Designing a minibinder against a bacterial thioesterase-like domain

How does a small protein hold a surface that mixes exposed backbone, greasy side chains and charges? Backbone needs hydrogen-bond partners, nonpolar groups need cover, and charges need water or an opposite charge. This problem is posed by our target, a bacterial fluoroacetyl-CoA-specific thioesterase-like domain-containing protein.

The target sequence: MDGILRVKVGDKGVAQLVVGDEHLAGRFMENTVEALSTPSLINLMNVACVEAVKGGLPEGWVTVSTQVDVKHLAATPKGMTVTASATLVSVEGLRLTFQVEAYDEVEKVGEGFIVRFALDPVKFNESLKRRKPVKASVAD

The starting binder, 65 residues long: EDDEYKMIKIKVGGYIFEFVSAFGLYYVLIKDLNDPDDPNVYYVYYLDKETYDKFLELVKSLANQ

In silico complex, binder last:
Amino acid sequence: MDGILRVKVGDKGVAQLVVGDEHLAGRFMENTVEALSTPSLINLMNVACVEAVKGGLPEGWVTVSTQVDVKHLAATPKGMTVTASATLVSVEGLRLTFQVEAYDEVEKVGEGFIVRFALDPVKFNESLKRRKPVKASVAD
Amino acid sequence: EDDEYKMIKIKVGGYIFEFVSAFGLYYVLIKDLNDPDDPNVYYVYYLDKETYDKFLELVKSLANQ
């Protein structure tokens, strides 16, 4: 027996950030707005998912995201706090589906669903070593 | 490569077996529906592919009886 999975529908997690320079759209794109980037919002939501199932996974196990379906609904400036929450809504084997939402200090700024897969990172990393390119490419 | 996740769920007697393959990894999850303490936990077993395939066929055979 490699472990016990104890996660259940309704498990909840929360995560926060204060928008800093590292979170702004300009970190990722040139000539853009001075607001929280969508990648940073999604990352915060993923952290909330991790918190929701922390303690319900087999010892030493983690989750990895496999699908993200998120709307970014409002712009948040630097210095403002953003709070993301995640609720586990489906468990299908090792596939976990979360309903996610996020608020800044003014309004809802994001919502959607994230699918994460529970796994042993040691075995996963060993399995990764077997990936080979489908075809060898000759660079132009 | 386009099927990173597959799950086959089979009920046999008072047990649920969930055969999971993803990322080149193979697991079976077993739930005892009559567990008096915790009927909602899954016991997780990592398998090599050969064992996974054999066990899956065995459980399928039992489910068809």

All structures and binding outcomes here come from computation, and none from experiment. The binder lays a strand alongside target residues Asp2 to Leu5, while its other strands and loops face Trp61, the turn around Gly93, Phe117 and the helix bearing Lys123. Each trial is compared with the reference, the best design so far, which at first is the starting binder.

What happens when binder alanine 22 is changed to leucine? Result: predicted binding is greatly reduced. Ala22, on the second strand, rests against target Phe117, and with leucine the complex can no longer be modelled reliably. A branched side chain may fit poorly here, although an uncertain structure cannot show why.

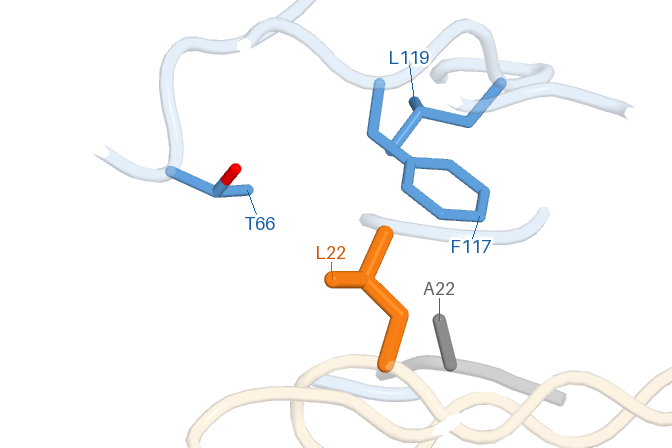
Alanine 22 to leucine near target Thr66, Phe117 and Leu119, with the old side chain gray, the new one orange and target residues blue. Only one of the repeated predictions is pictured each time, with dashes for its possible hydrogen bonds; some don't hold up in repeat predictions, and the text doesn't count them.

What about binder phenylalanine 23 to isoleucine, with tyrosine 45 to arginine? Result: the pair is predicted to be very harmful. Phe23 reaches from a loop to target Thr66, Phe117, Leu119 and Phe124, while Tyr45, on the fourth strand, lies against target Met1. No dependable binding arrangement emerges, and either replacement could be responsible.

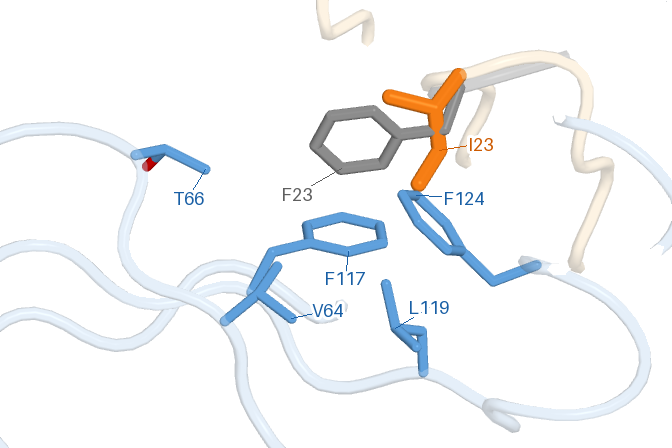
Phenylalanine 23 to isoleucine, overlaid on the reference pose, near target Phe117, Leu119 and Phe124.

Suppose the second strand takes glutamate 18 to glutamine and alanine 22 to glutamine? Result: predicted binding is improved, and this becomes the reference. Binder Gln22 keeps the contact with target Phe117, so the position can hold more than a methyl group. Gln18 only grazes target Gly93, where glutamate had a backbone hydrogen bond, and binder Leu25 loses touch with target Ser127. These contacts do not explain the gain. Removing a negative charge near target Glu92 might contribute, but neither replacement is tested alone.

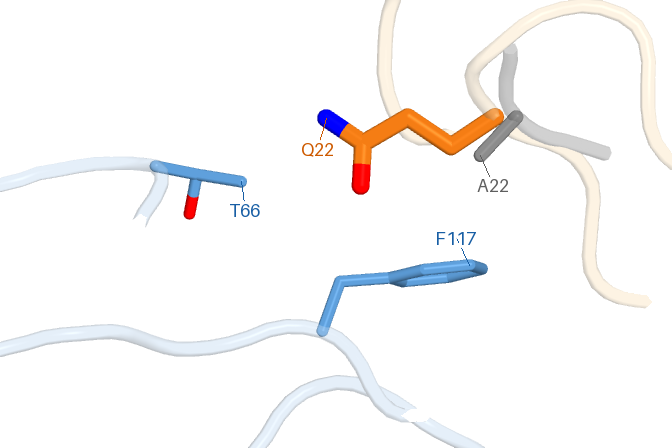
Alanine 22 to glutamine beside target Thr66 and Phe117.

How does one extra carbon fare, in binder valine 20 to isoleucine? Result: predicted affinity falls. Val20, on the second strand, touches target Leu94 and Phe117. Isoleucine keeps both and adds Gly93, and binder Tyr5 gains a hydrogen bond to the Leu94 backbone. Added contact is evidently no guarantee of a better prediction, and the cause of the loss is unclear.

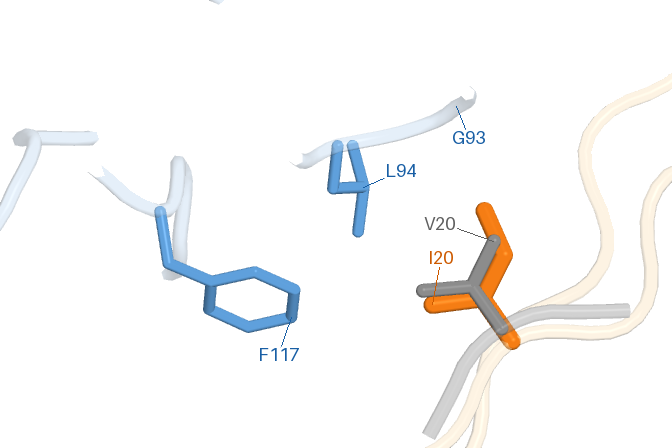
Valine 20 to isoleucine among target Gly93, Leu94 and Phe117.

What if the aromatic ring moves along the third strand, through tyrosine 27 to isoleucine and leucine 29 to tyrosine? Result: this is predicted to diminish binding severely. In the reference, binder Tyr27 covers target Trp61 and Leu94, and Leu29 covers Gly93 and Leu94. The variant cannot be placed with confidence. Both new residues can make nonpolar contacts, so shape may matter at one or both positions.

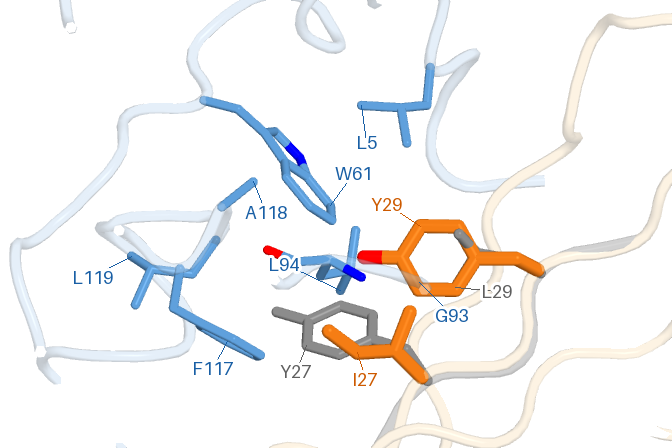
Tyrosine 27 to isoleucine and leucine 29 to tyrosine, overlaid on the reference pose, near target Trp61, Gly93 and Leu94.

What follows from binder valine 20 to glutamine, with tyrosine 46 to phenylalanine? Result: predicted affinity falls steeply, and the model finds no trustworthy complex. Glutamine brings a polar amide to the spot facing target Leu94 and Phe117, while position 46, on the fourth strand by target Asp2 and Lys123, loses its hydroxyl. A preference for a small nonpolar residue at 20 would fit the isoleucine trial too, though the two replacements cannot be separated here.

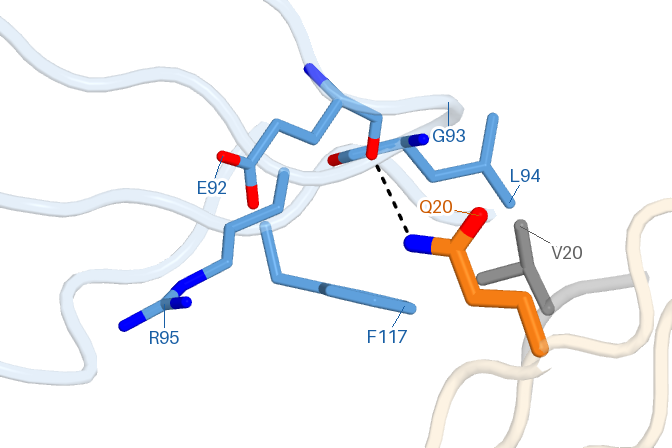
Valine 20 to glutamine near target Gly93, Leu94 and Phe117.

How do flexible, sulfur-containing side chains do, in glutamine 22 to methionine and phenylalanine 23 to methionine? Result: the combination is predicted to be strongly deleterious. Binder Gln22 meets target Phe117, and Phe23 spans the patch of Val64, Thr66, Phe117, Leu119 and Phe124. With the methionines, the binder's position becomes uncertain. Offering greasy side chains to a greasy patch does not appear to be enough.

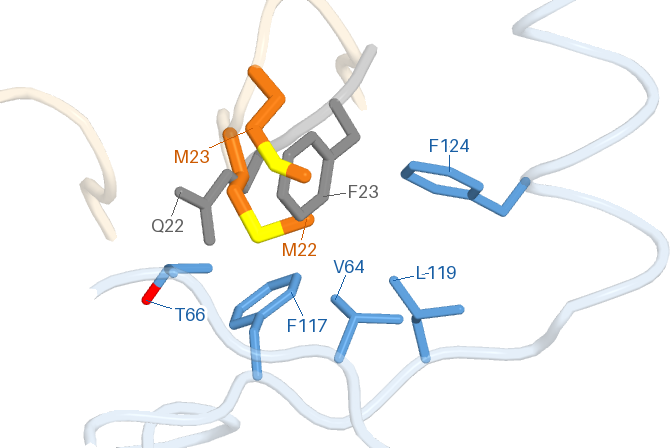
Glutamine 22 to methionine and phenylalanine 23 to methionine near target Thr66, Phe117, Leu119 and Phe124.

What does binder leucine 25 to tyrosine do on the third strand? Result: it is predicted to boost binding, and it joins the reference. Leucine touches target Lys123 and Phe124, whereas tyrosine lies only against Lys123, whose long carbon chain can suit a ring. Binder Tyr5, Gln18 and Gln22 gain hydrogen bonds to the backbone of target Leu94, Gly93 and Ala118, respectively. Meanwhile Val20 and Gln22 lose contact with target Phe117, and binder Asp3 loses a salt bridge to target Arg131. The benefit may come from this wider resettling of the interface.

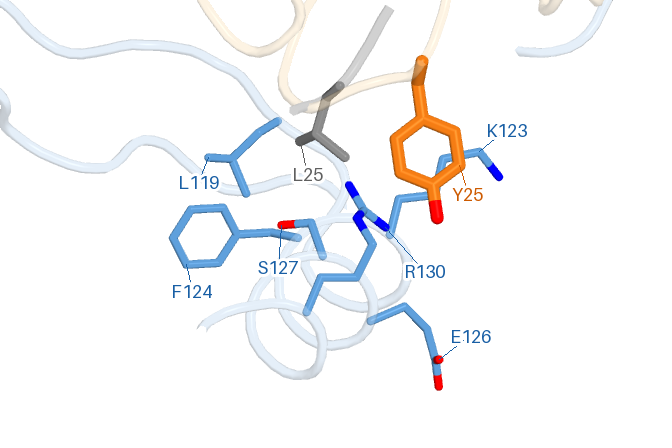
Leucine 25 to tyrosine beside target Lys123, Phe124, Glu126 and Ser127.

What if a charge goes there, with tyrosine 25 to arginine, alongside valine 41 to isoleucine? Result: predicted binding is sharply reduced. Binder Arg25 still touches target Lys123, hydrogen-bonds to its backbone and forms a salt bridge with Glu126, but it also comes close to the positive Arg130. Binder Phe23 loses its backbone hydrogen bond to that same Arg130. In its loop, Ile41 retains valine's contacts with target Ile4 and Arg6. Charge repulsion is thus a plausible cause, though not an isolated one.

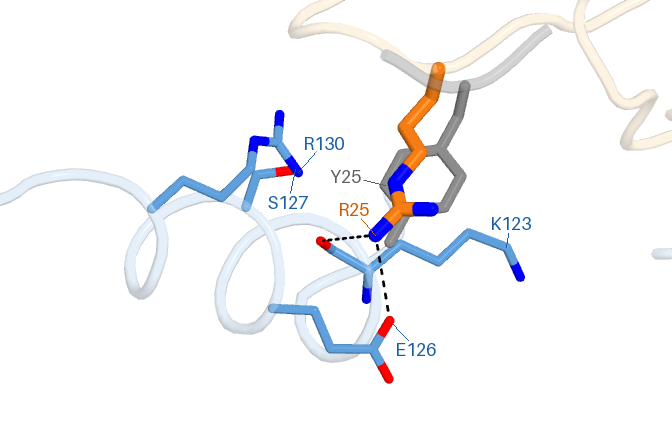
Tyrosine 25 to arginine among target Lys123, Glu126, Ser127 and Arg130.

Where do binder aspartate 3 to phenylalanine and tyrosine 45 to glutamate lead? Result: predicted affinity drops a long way. The loop residue Asp3 only brushes target Arg130, whereas Phe3 settles against Phe124 and Arg131. Glu45 gives up target Met1 and finds no lasting partner. The binder shifts, gaining some nonpolar contacts, but its Tyr5 loses the hydrogen bonds to target Glu92 and Leu94, and its Met7 leaves Glu92. The new contacts apparently fail to repay those losses.

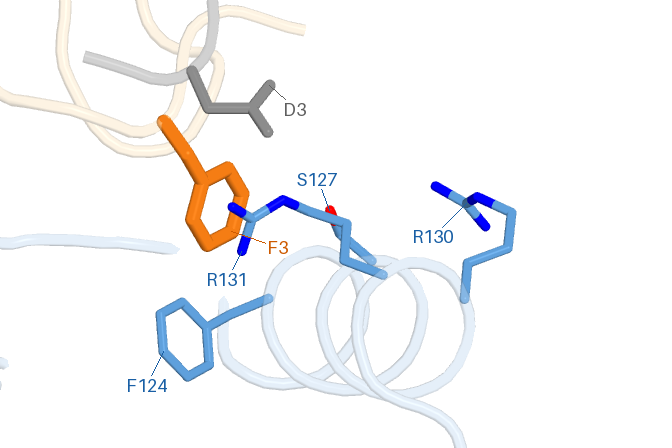
Aspartate 3 to phenylalanine near target Phe124, Arg130 and Arg131.

What comes of binder tyrosine 5 to tryptophan, with tyrosine 45 to lysine? Result: the pair is predicted to be highly deleterious, leaving no credible model of the complex. From its loop, Tyr5 leans on target Arg95 and Phe117 and hydrogen-bonds to the backbone of Glu92 and Leu94. Tryptophan keeps a ring but has no hydroxyl, and lysine removes the ring beside target Met1. Either loss could matter.

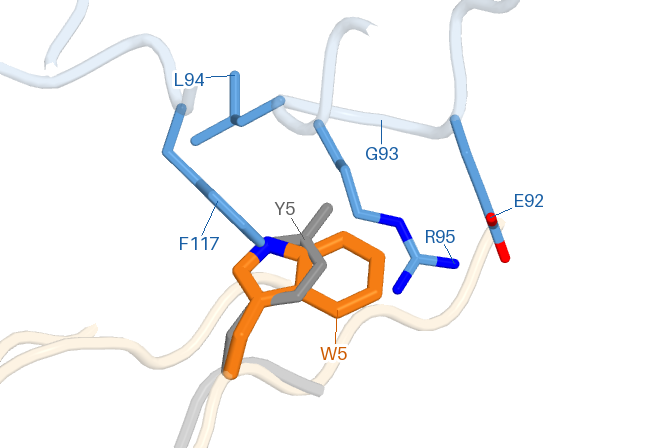
Tyrosine 5 to tryptophan near target Glu92, Leu94, Arg95 and Phe117.

And tyrosine 5 to asparagine, together with valine 41 to phenylalanine? Result: predicted binding is much reduced. The docking is too uncertain to read contacts from. Asparagine can form hydrogen bonds but may be too short to reach tyrosine's partners, while binder Phe41 brings extra bulk to the spot beside target Ile4 and Arg6.

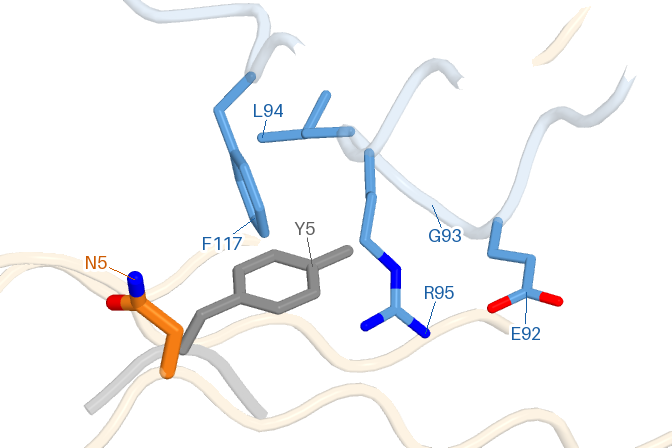
Tyrosine 5 to asparagine near target Glu92, Leu94, Arg95 and Phe117.

Valine is a good strand former, so what does binder tyrosine 43 to valine do? Result: the replacement is predicted to be harmful. Tyr43, on the fourth strand, lies over target Met1 and Ile4, but valine makes only glancing contact with Gly3 and Ile4. Binder Phe23 also loses its backbone hydrogen bond to target Arg130. Valine probably lacks the reach to cover the target's first residues.

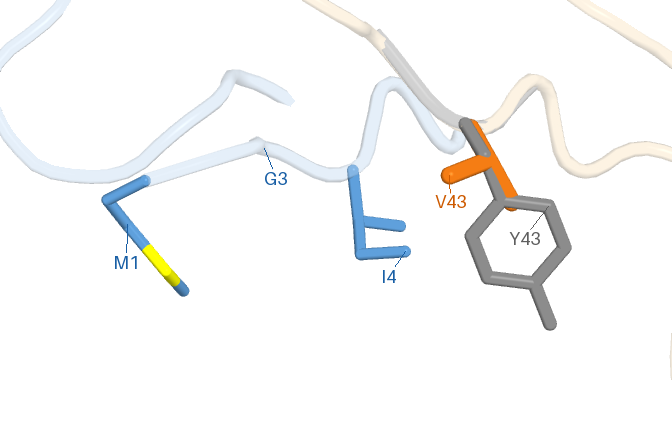
Tyrosine 43 to valine beside target Met1, Gly3 and Ile4.

What if tyrosine 5 to tryptophan is paired with tyrosine 43 to alanine? Result: this is predicted to diminish binding greatly. The binder adopts a different pose, in which its Trp5 keeps only target Arg95, without the backbone hydrogen bonds or Phe117. Ala43 has no consistent contact with the target. Two separate footholds deteriorate together, so the blame cannot be divided.

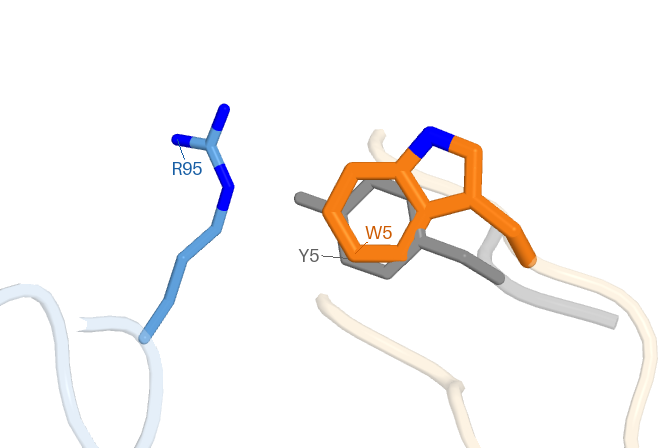
Tyrosine 5 to tryptophan beside target Arg95, with the reference binder overlaid on the variant's pose.

What happens if the hydroxyl stays and the ring goes, in tyrosine 5 to serine alone? Result: predicted affinity falls heavily. Binder Ser5 scarcely reaches target Phe117 and loses Arg95 and both backbone partners, although binder Tyr27 regains contact with target Leu94. Here position 5 is isolated. The ring seems both to supply contact surface and to carry the hydroxyl to its partners, a combination that tryptophan and asparagine also lack.

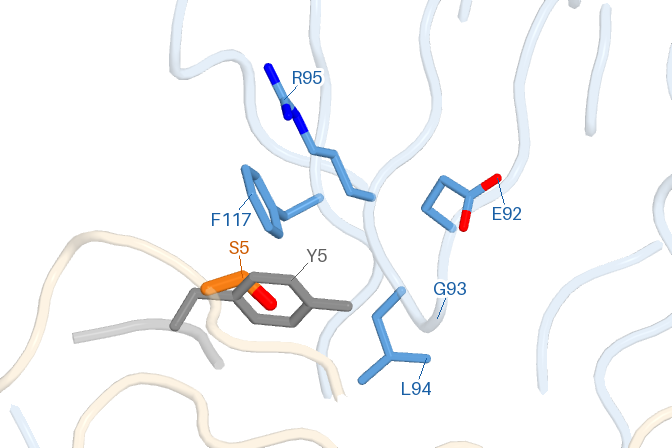
Tyrosine 5 to serine near target Glu92, Leu94, Arg95 and Phe117.

How does the binder respond to phenylalanine 23 to leucine and tyrosine 46 to glutamate? Result: the pair is predicted to be beneficial, and both replacements enter the reference. Binder Leu23 loses target Leu119 but keeps Phe124 and the backbone hydrogen bond to Arg130. Glu46 gives up tyrosine's hydrogen bonds to target Trp61 and Asp120, keeps its backbone bond to Asp2, and adds a salt bridge to Lys123. Binder Tyr27 also picks up target Leu94. The charge pairing is an attractive explanation, but the credit belongs to the two replacements jointly.

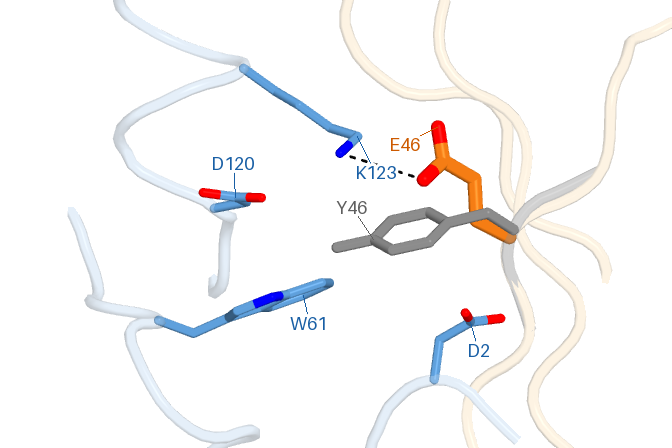
Tyrosine 46 to glutamate among target Asp2, Trp61, Asp120 and Lys123.

What about binder leucine 29 to asparagine, with tyrosine 43 to tryptophan? Result: predicted binding is reduced. Asn29 hardly meets target Gly93 and Leu94, which leucine covers, and Trp43 holds Ile4 but not Met1. Further along the fourth strand, Val44 loses its backbone pairing with target Asp2, Tyr45 moves from Met1 to Asp2, and Glu46 no longer lies snugly against Lys123. Thinner cover of the turn and a disturbed strand may both contribute.

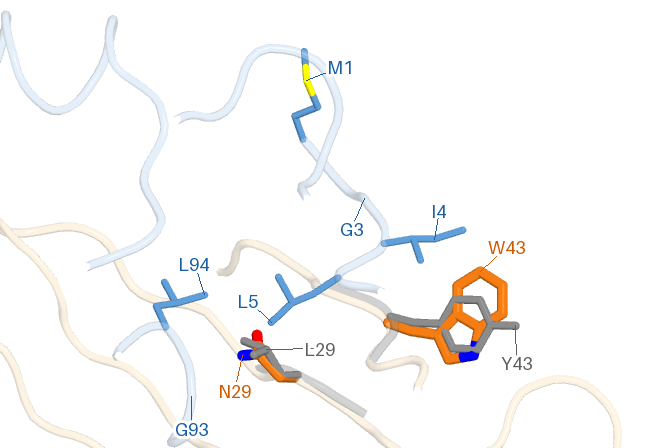
Leucine 29 to asparagine and tyrosine 43 to tryptophan near target Met1, Ile4, Gly93 and Leu94.

What does a larger ring do in binder tyrosine 42 to tryptophan? Result: it is predicted to be essentially neutral, and the reference stands. Both residues pair with target Leu5 through the backbone of the fourth strand, and tryptophan adds a side-chain contact with Leu5. The backbone pairing, which either can supply, is probably what counts.

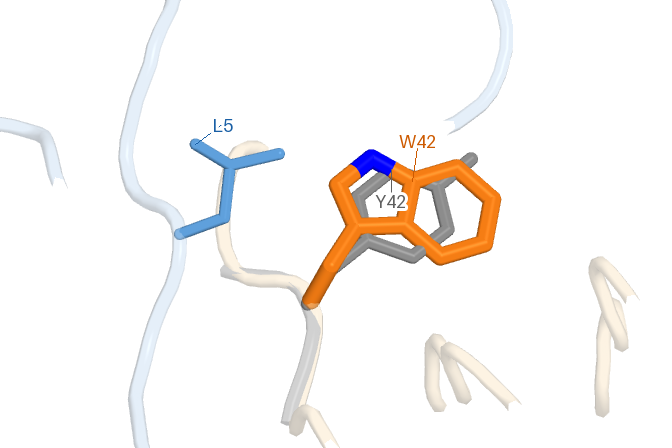
Tyrosine 42 to tryptophan beside target Leu5.

The best design overall carries glutamate 18 to glutamine, alanine 22 to glutamine, phenylalanine 23 to leucine, leucine 25 to tyrosine and tyrosine 46 to glutamate. Its predicted binding is greatly improved over the start, and its interface is modelled with confidence.

Its sequence: EDDEYKMIKIKVGGYIFQFVSQLGYYYVLIKDLNDPDDPNVYYVYELDKETYDKFLELVKSLANQ

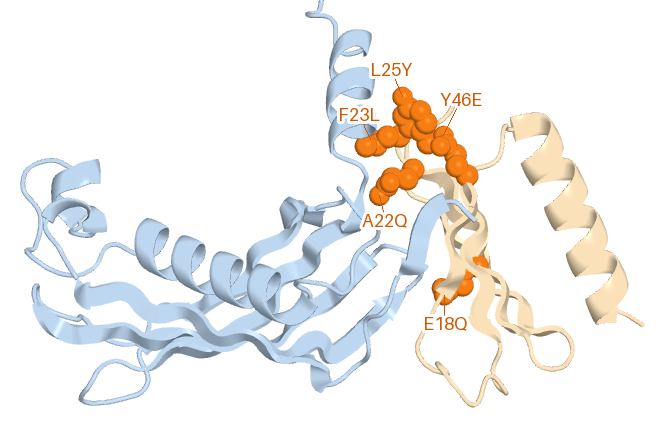
The final complex, with the target pale blue, the binder pale orange and the side chains that differ from the start as orange spheres.

So what does this target want? The predictions favor a binder strand whose residues 42 and 44 pair with the backbone of target Asp2, Gly3 and Leu5, with tyrosine at 43 covering Met1 and Ile4. Tyr45 is worth keeping beside Met1, although its charged substitutes are only tried in combination. At the target's turn, the predictions favor tyrosine at binder position 5, bonding to the backbone of Glu92 and Leu94, and compact valine at 20. Binder Tyr27 and Leu29 complete the cover of target Trp61, Gly93 and Leu94.

With less certainty about individual contributions, they favor neutral glutamines at binder positions 18 and 22, which bond to the backbone of target Gly93 and Ala118. Along the target's helix, they favor leucine at 23 against Phe124, tyrosine at 25 against Lys123, and glutamate at 46 to pair with that lysine.

The predictions argue against shrinking binder Tyr5 or Tyr43, enlarging Val20, placing leucine at 22, and probably bringing a positive charge near target Arg130. A new contact is best judged by what happens to the rest of the interface.